# Side-chain swaps in a nanobody against a SpoVT-AbrB domain protein

The target is a SpoVT-AbrB domain-containing protein from Thermoprotei.

Target sequence: MKAIVKVDGKGRITIPLYIRESIGLEPDSYVEVEVIEGGKELRLRPIAKSDEVLADLTVELHSINDLHKLIDEVVREGADIKLLKCRSLNEERYSCTITIGVIDVELVEILRSTLSKARLPISSINIISRRLRL

Starting nanobody, numbered sequentially along the chain: EVQLVESGGGLVQPGGSLRLSCAASGFTVSSAAMAWFRQAPGKEREFVAESKRSGRTSYGASVVGRFTMSRDDSKNTVYLQMNSLRAEDTAVYYCAAWVLRSSGWEYLYWGQGTLVTVSS

The two are predicted to dock like this:
């Protein structure tokens, strides 16, 4: 399965829908990009394992200590951290989204409860379906 | 390109004092939240102190009243003054920075740490 795509002025490409569907690459999902073949080729792999569900957890944080606690609680519960992105809301407030991989989706609710008890309440959860077809 | 280099660790007797430094490069400390953490052997990493972008400082319960964090913007450096040291303060001390990059995202960076040993 092959396609010819144009690289734009900012180095972006559009992966055709039929290719994205064949590998289970959904909107807002994540890929690992690896240079291979002596630096002439790229390999793109979805970062979720085949039996893993990805979830985005959004938490408002107020300190570096809060961020450290968030990471520790997620790792302690056995979730695999794929990505962490934060934006400042002001000089003392941050909105952070942590993307985790879990084999059992019930772990997301366990994390919600654990984080709430640690005073890190989740403001939103988005379960990222690995692959859905009608 | 972002680096944090801790220094000033060493051996000190209980009740003594020590000042740690964290020299930053690749960003300006005045525009970042800066923090100190420590990790004793076999223990989880523990929060010590933070200086927020606002300039507000906060401290871990185990060190409040004994440790003081400060910045020197002209040297792009943060400090941790540690007074009334106890054996329980023995740990590797890490500098951390929460840095806003041109992408608009905040990134967390860590130094490699400096060892503090408080020995009677």
């Amino acid at each position: 399965m092959k396609a010819i795509v144009k690289v734009d002025g900012k180095g972006r490409i559009t992966i055709p829908l039929y290719i994205r569907e064949s590998i289970g690459l959904e909107p807002d999902s994540y890929v690992e990009v690896e240079v291979i073949e002596g630096g002439k080729e790229l390999r793109l792999r979805p970062i979720a394992k085949s039996d893993e569900v990805l979830a985005d957890l959004t938490v408002e944080l107020h300190s570096i200590n809060d961020l450290h606690k968030l990471i520790d609680e997620v790792v302690r519960e056995g979730a695999d951290i794929k990505l962490l992105k934060c934006r400042s809301l002001n000089e003392e407030r941050y909105s952070c989204t942590i993307t985790i991989g879990v084999i059992d989706v019930e772990l997301v609710e366990i994390l919600r409860s654990t984080l709430s008890k640690a005073r890190l309440p989740i403001s939103s959860i988005n379960i990222i379906s690995r692959r859905l077809r009608l | 390109e972002v680096q944090l280099v801790e220094s000033g660790g060493g051996l000190v007797q209980p009740g003594g004092s020590l000042r740690l430094s964290c020299a930053a490069s690749g960003f300006t400390v005045s525009s970042a939240a800066m923090a100190w953490f420590r990790q004793a052997p076999g223990k989880e990493r523990e929060f010590v102190a933070e200086s927020k972008r606002s300039g507000r400082t906060s401290y871990g319960a185990s060190v409040v009243g004994r440790f003081t964090m400060s910045r020197d913007d002209s040297k792009n450096t943060v400090y941790l003054q540690m007074n009334s040291l106890r054996a329980e303060d023995t740990a590797v001390y890490y500098c951390a920075a929460w840095v806003l990059r041109s992408s608009g995202w905040e990134y967390l960076y860590w130094g490699q740490g400096t060892l503090v040993t408080v020995s009677s």

All structures and outcomes here are model predictions, untested by experiment.

## Mutant 1

E50→W + W105→F is predicted to be harmful. In the starting binder, E50 of CDR2 lies against target S63 and I64 and hydrogen-bonds to the I64 backbone, while W105 of CDR3 covers target K85, C86 and R87. Tryptophan cannot accept that hydrogen bond, and phenylalanine offers less surface, but without a reliable pose either explanation is tentative.

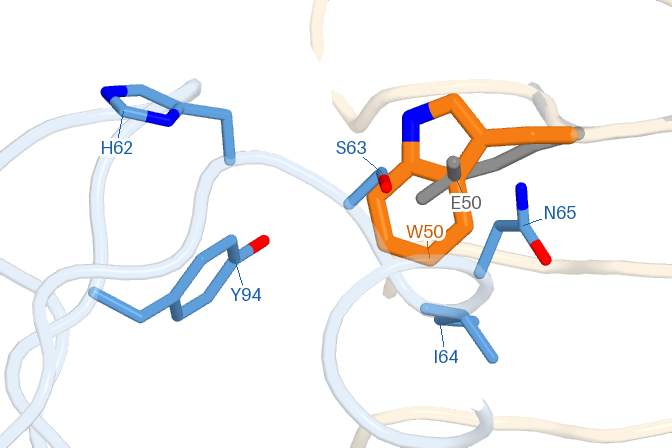
E50→W overlaid on the earlier pose near target H62–N65 and Y94, with the old side chain gray, the new one orange and target residues blue. Only one of the repeated predictions is pictured each time, with dashes for its possible hydrogen bonds; a bond that most other predictions lack is treated as absent in the text.

## Mutant 2

S54→K + A96→D brings a large predicted loss. Binder S54 touches target E91 and E92 and hydrogen-bonds to E92, so lysine might seem a good match. However, the second swap puts a charge in CDR3 where alanine grazed the hydrophobic target I64. The mutant cannot be placed confidently, and the two effects cannot be separated.

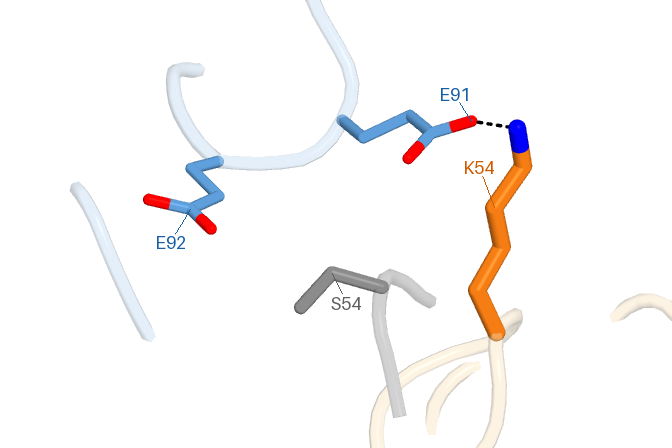
S54→K beside target E91 and E92.

## Mutant 3

With G104→W, the modelled interface improves. This CDR3 glycine only brushed target C86 and R87, whereas tryptophan rests on L83 in a target strand, probably burying more nonpolar surface. Binder R53 gains a hydrogen bond to the target N90 backbone, and R53 and L100 pack against target Y94, although W105 leaves target K85 and C86. This becomes the best design so far.

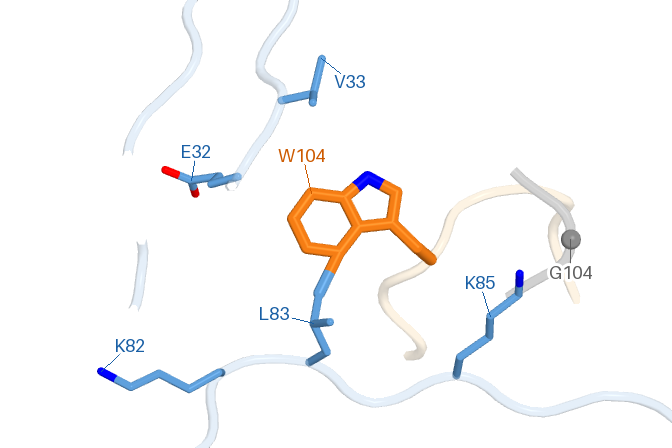
G104→W near target E32, V33, K82, L83 and K85, with the old binder laid onto the new pose.

## Mutant 4

The calculation strongly disfavors A35→Y + S54→R and finds no dependable pose. Binder A35, in CDR1, sits against I64 of a target helix, where a tyrosine ring may not fit. Arginine also replaces the small serine that bonded to target E92. The design carrying only W104 is retained.

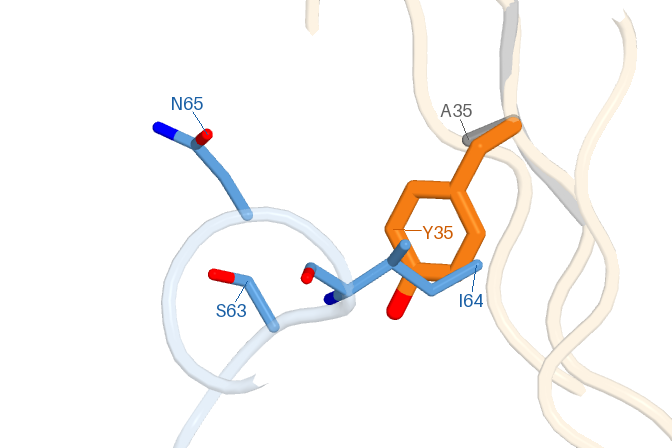
A35→Y overlaid on the earlier pose beside target S63, I64 and N65.

## Mutant 5

A97→V + L108→V is predicted to be very harmful. Binder position 97 barely reaches target I64 with either side chain. L108, in CDR3, spans target I64, L67 and H68, but the shorter valine keeps only L67, suggesting that reach matters here. Binder E50 also loses its packing on I64.

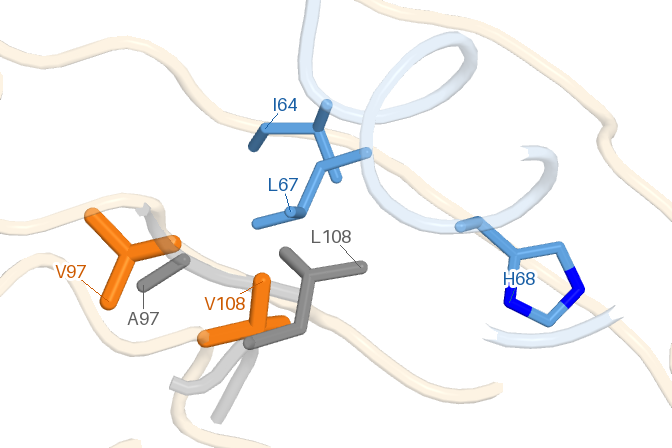
L108→V and A97→V with target I64, L67 and H68.

## Mutant 6

The modelled interface deteriorates sharply with A97→P + L108→D. Aspartate puts a charge where leucine covered the largely nonpolar patch of target I64, L67 and H68. Proline may distort the base of CDR3, where alanine skimmed I64. Both are inferences, as no trustworthy pose emerges.

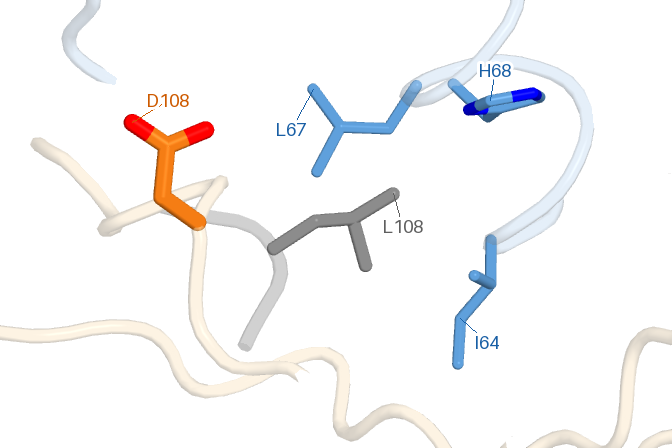
L108→D overlaid on the earlier pose at target I64, L67 and H68.

## Mutant 7

R56→A + A96→S gives a large predicted loss and an uncertain pose. Alanine cannot keep the salt bridge from binder R56, in CDR2, to target E92, and serine adds polarity near target I64. Either could contribute.

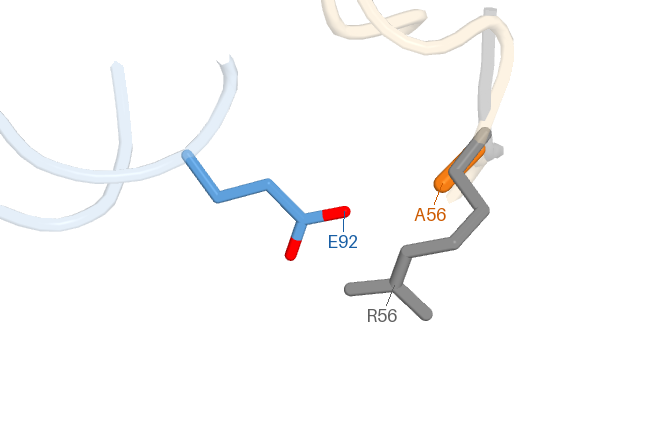
R56→A beside target E92.

## Mutant 8

A35→V + L108→Y is strongly disfavored by the calculation. Binder V35 still touches target I64. Y108 leaves I64, packs against target L67, H68, I71 and L84, hydrogen-bonds to H68 and pairs its backbone with L84. These contacts look attractive and do not explain the loss, but they belong to a different pose, which the added bulk may have forced.

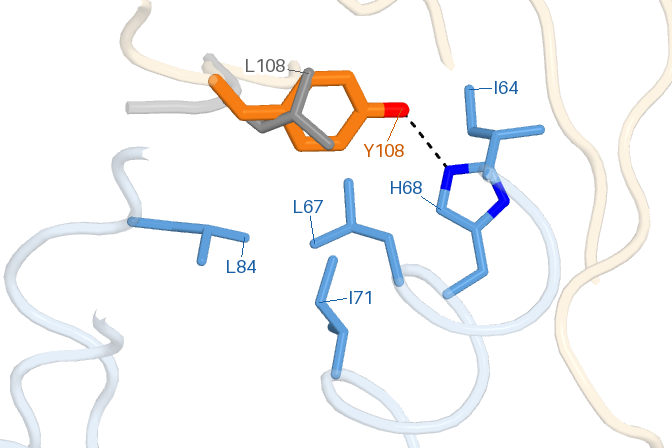
L108→Y among target I64, L67, H68, I71 and L84, with the old binder laid onto the new pose.

## Mutant 9

W105→G + L108→A is predicted to do severe harm, leaving the binder without a credible placement. In the best design so far, W105 lies on target K82 and L83, and L108 on target I64, L67 and H68. Trimming both probably removes too much of the packing surface of CDR3.

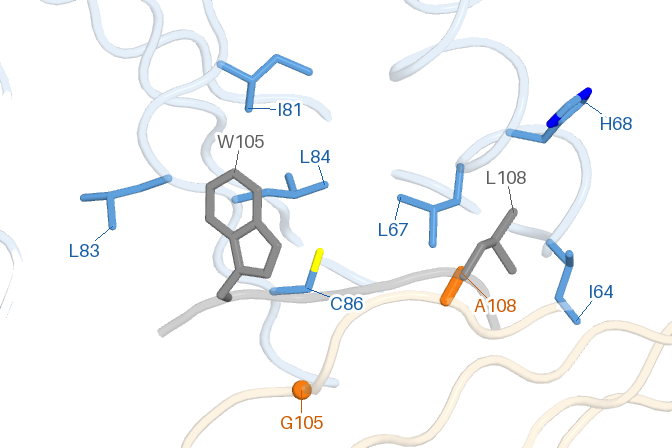
W105→G and L108→A overlaid on the earlier pose near target I64, L67, H68, I81, L83, L84 and C86.

## Mutant 10

A large predicted loss follows R53→G + L108→F. Binder R53, in CDR2, hydrogen-bonds to target S88 and the N90 backbone and rests on E91 and Y94, a reach that glycine lacks. Phenylalanine keeps position 108 hydrophobic but may suit the target helix less well than leucine. The pose is too uncertain to tell.

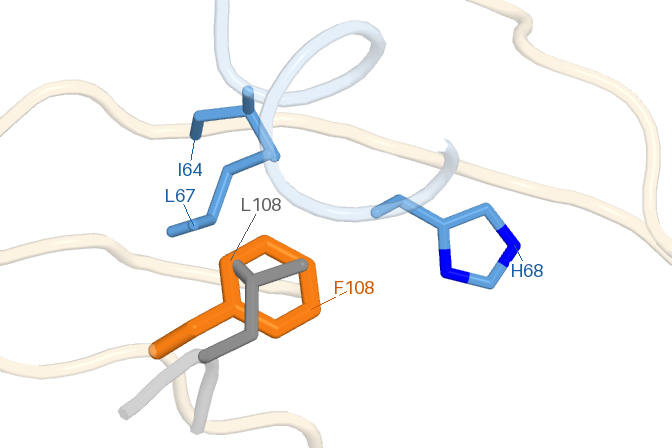
L108→F overlaid on the earlier pose at target I64, L67 and H68.

## Mutant 11

With R53→P + E106→G, the modelled interface deteriorates greatly. Proline gives up arginine's hydrogen bonds and merely grazes target E91. Binder E106 paired its backbone with target L84 and lay along L84, K85 and C86; glycine hardly touches C86. A new salt bridge from binder K52 to target E92 apparently cannot compensate for weakening both loops' contacts.

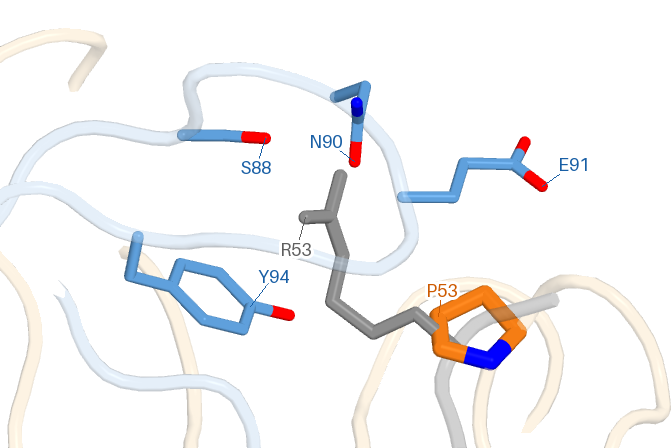
R53→P near target S88, N90, E91 and Y94.

## Mutant 12

R56→S + W104→P is predicted to be highly harmful. Serine keeps a hydrogen bond to target E92 but loses the charge pairing. Proline touches target R87, whereas tryptophan covered L83, so the contact introduced in mutant 3 is gone. Binder R53 also loses its bonds to target S88 and N90.

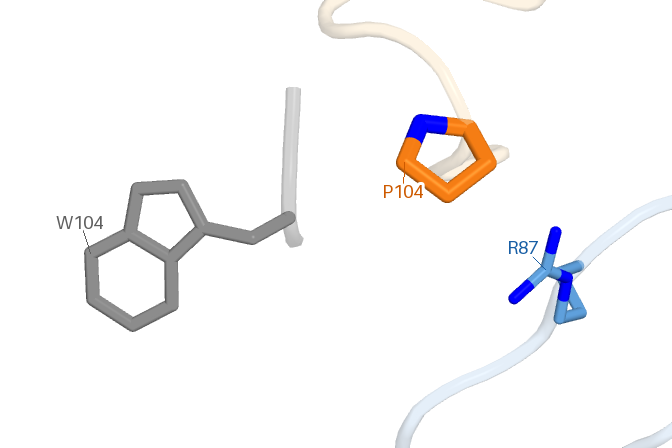
W104→P beside target R87, with the old binder laid onto the new pose.

## Mutant 13

R56→K + W105→Y is predicted to be helpful. Lysine preserves the salt bridge to target E92. Binder position 105 moves from target K82 and L83 to Y94 and forms a backbone hydrogen bond with C86. This pairing with a target strand may offset the loss of binder R53's contacts with S88, N90 and Y94, though neither swap is isolated. Both join W104 in the best design so far.

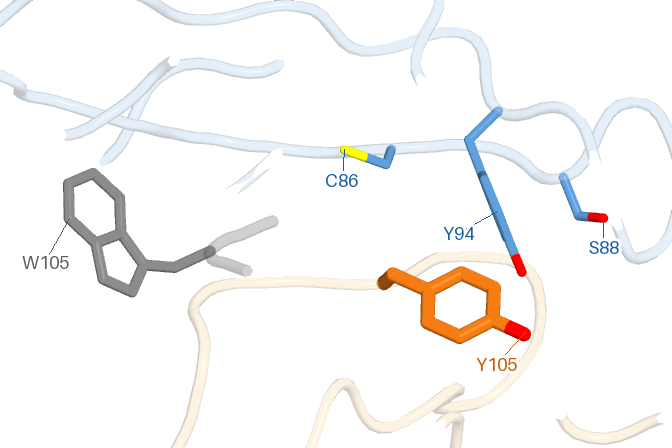
W105→Y near target C86, S88 and Y94, with the old binder laid onto the new pose.

## Mutant 14

R101→G + L108→I yields a predicted gain. Binder position 101, in CDR3, has no persistent target contact before or after, and isoleucine touches target I64, L67 and H68 just as leucine did. The pose shifts: binder R53 regains its bonds to target S88 and N90, framework F37 trades target I64 for N65, and A33 leaves I64. Loop flexibility or side-chain shape could be responsible. Both swaps are carried forward.

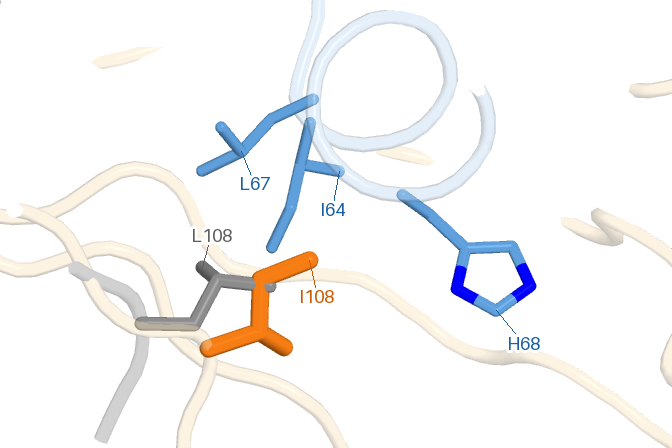
L108→I against target I64, L67 and H68.

## Mutant 15

The calculation disfavors E106→F + I108→L. Binder F106 pairs its backbone with target C86 instead of L84 and packs on S88 and Y94, while binder L100 loses C86 and Y94. Leucine at 108 now reaches only target L67. Since leucine covered the whole patch earlier, the loss may reflect a displaced CDR3.

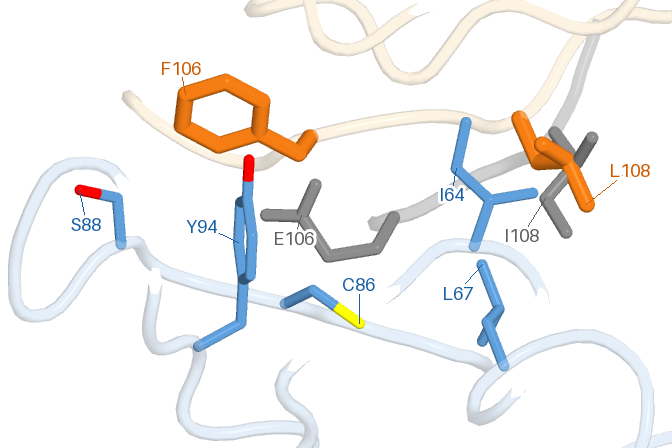
E106→F and I108→L near target I64, L67, C86, S88 and Y94, with the old binder laid onto the new pose.

## Mutant 16

A35→G + K52→R is predicted to be harmless, with no clear benefit. Glycine loosens the contact with target I64. Binder K52 hydrogen-bonded to the target H62 backbone and touched E92; arginine instead packs on H62, S63 and E92 and forms a salt bridge with E92. Gains and losses may cancel, and mutant 14 remains the best design so far.

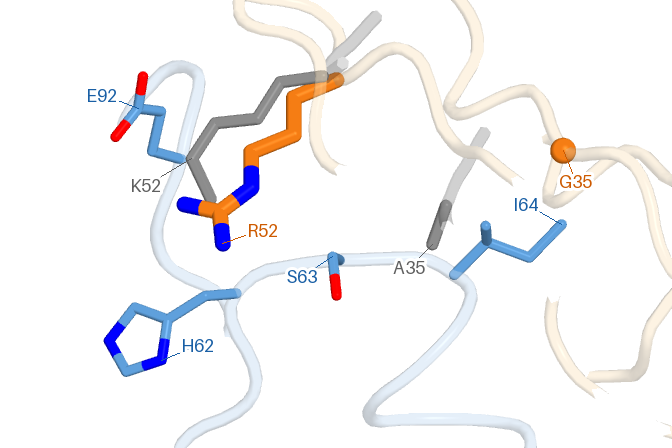
K52→R and A35→G near target H62, S63, I64 and E92.

## Mutant 17

I108→V alone causes a large predicted loss, with no convincing pose. Valine shares isoleucine's branching but is one carbon shorter. As mutant 5 suggested, it probably cannot span target I64, L67 and H68.

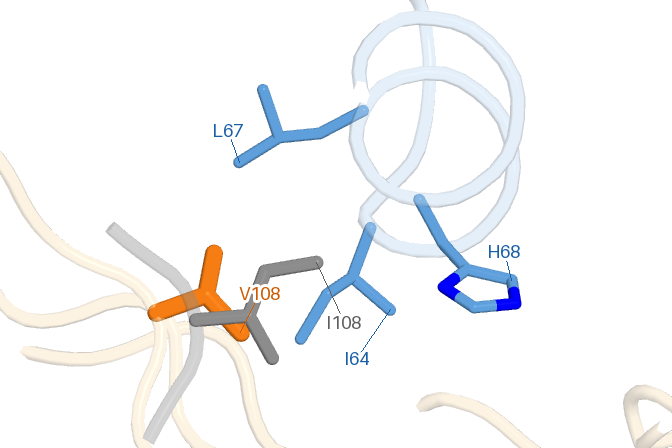
I108→V overlaid on the earlier pose at target I64, L67 and H68.

## Mutant 18

R53→E + S54→G is strongly disfavored, and its pose is unresolved. Glutamate cannot donate the hydrogen bonds that binder R53 made to target S88, Y94 and the N90 backbone, and it brings negative charge near target E91 and E92. Glycine removes serine's bond to E92. Both plausibly undermine CDR2.

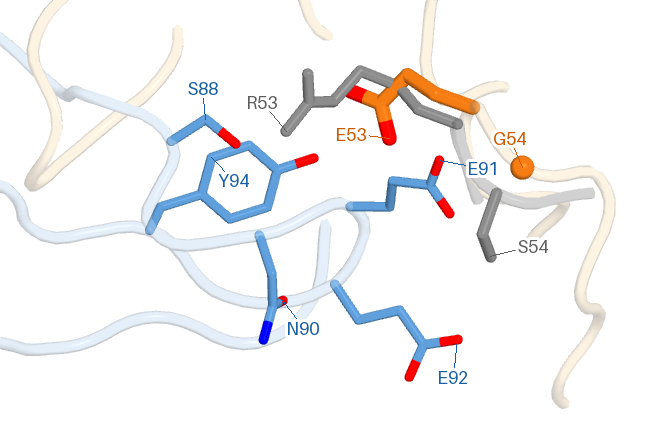
R53→E and S54→G overlaid on the earlier pose near target S88, N90, E91, E92 and Y94.

## The resulting design

Mutant 14 is the best overall, carrying R56→K + R101→G + G104→W + W105→Y + L108→I. The calculation favors it greatly over the start, with moderate confidence in its interface.

Final sequence: EVQLVESGGGLVQPGGSLRLSCAASGFTVSSAAMAWFRQAPGKEREFVAESKRSGKTSYGASVVGRFTMSRDDSKNTVYLQMNSLRAEDTAVYYCAAWVLGSSWYEYIYWGQGTLVTVSS

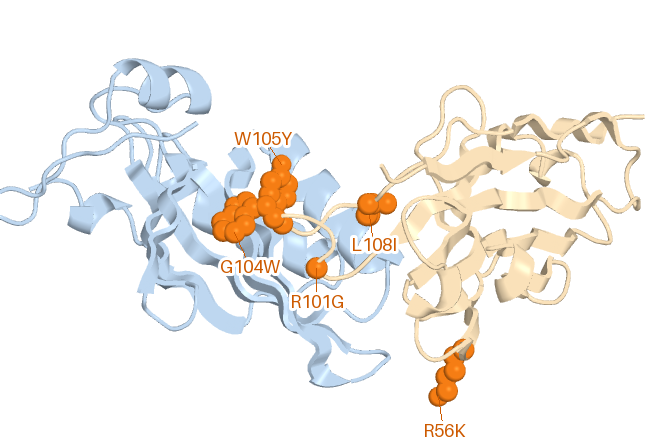
The final complex, with the target pale blue, the binder pale orange and side chains that differ from the start as orange spheres.

## What the target wants

At the target helix bearing I64, L67 and H68, the predictions favor isoleucine or leucine at binder position 108, with W98 also covering I64 and L67 and a small residue at 35. Framework F37, F47 and W110 pack on target N65 or H68, and E50 bonds to the I64 backbone.

Along the target strands, they favor aromatic residues at binder 104 and 105. In the final model, W104 contacts target E34, R45 and L83, Y105 lies on L83 and L84, and E106 pairs its backbone with L84.

Around the acidic target loop at E91 and E92, they favor hydrogen-bond donors and positive charge in CDR2: R53 reaching target S88, N90 and Y94, with S54 and basic residues at 52 and 56 facing E92.

The clearest swap to avoid is valine at 108. The predictions also disfavor mutants with charged, tiny or aromatic residues there, extra bulk at 35, polar residues at 96, an uncharged 56, or replacements of R53, S54 or W104, though that evidence comes from paired swaps.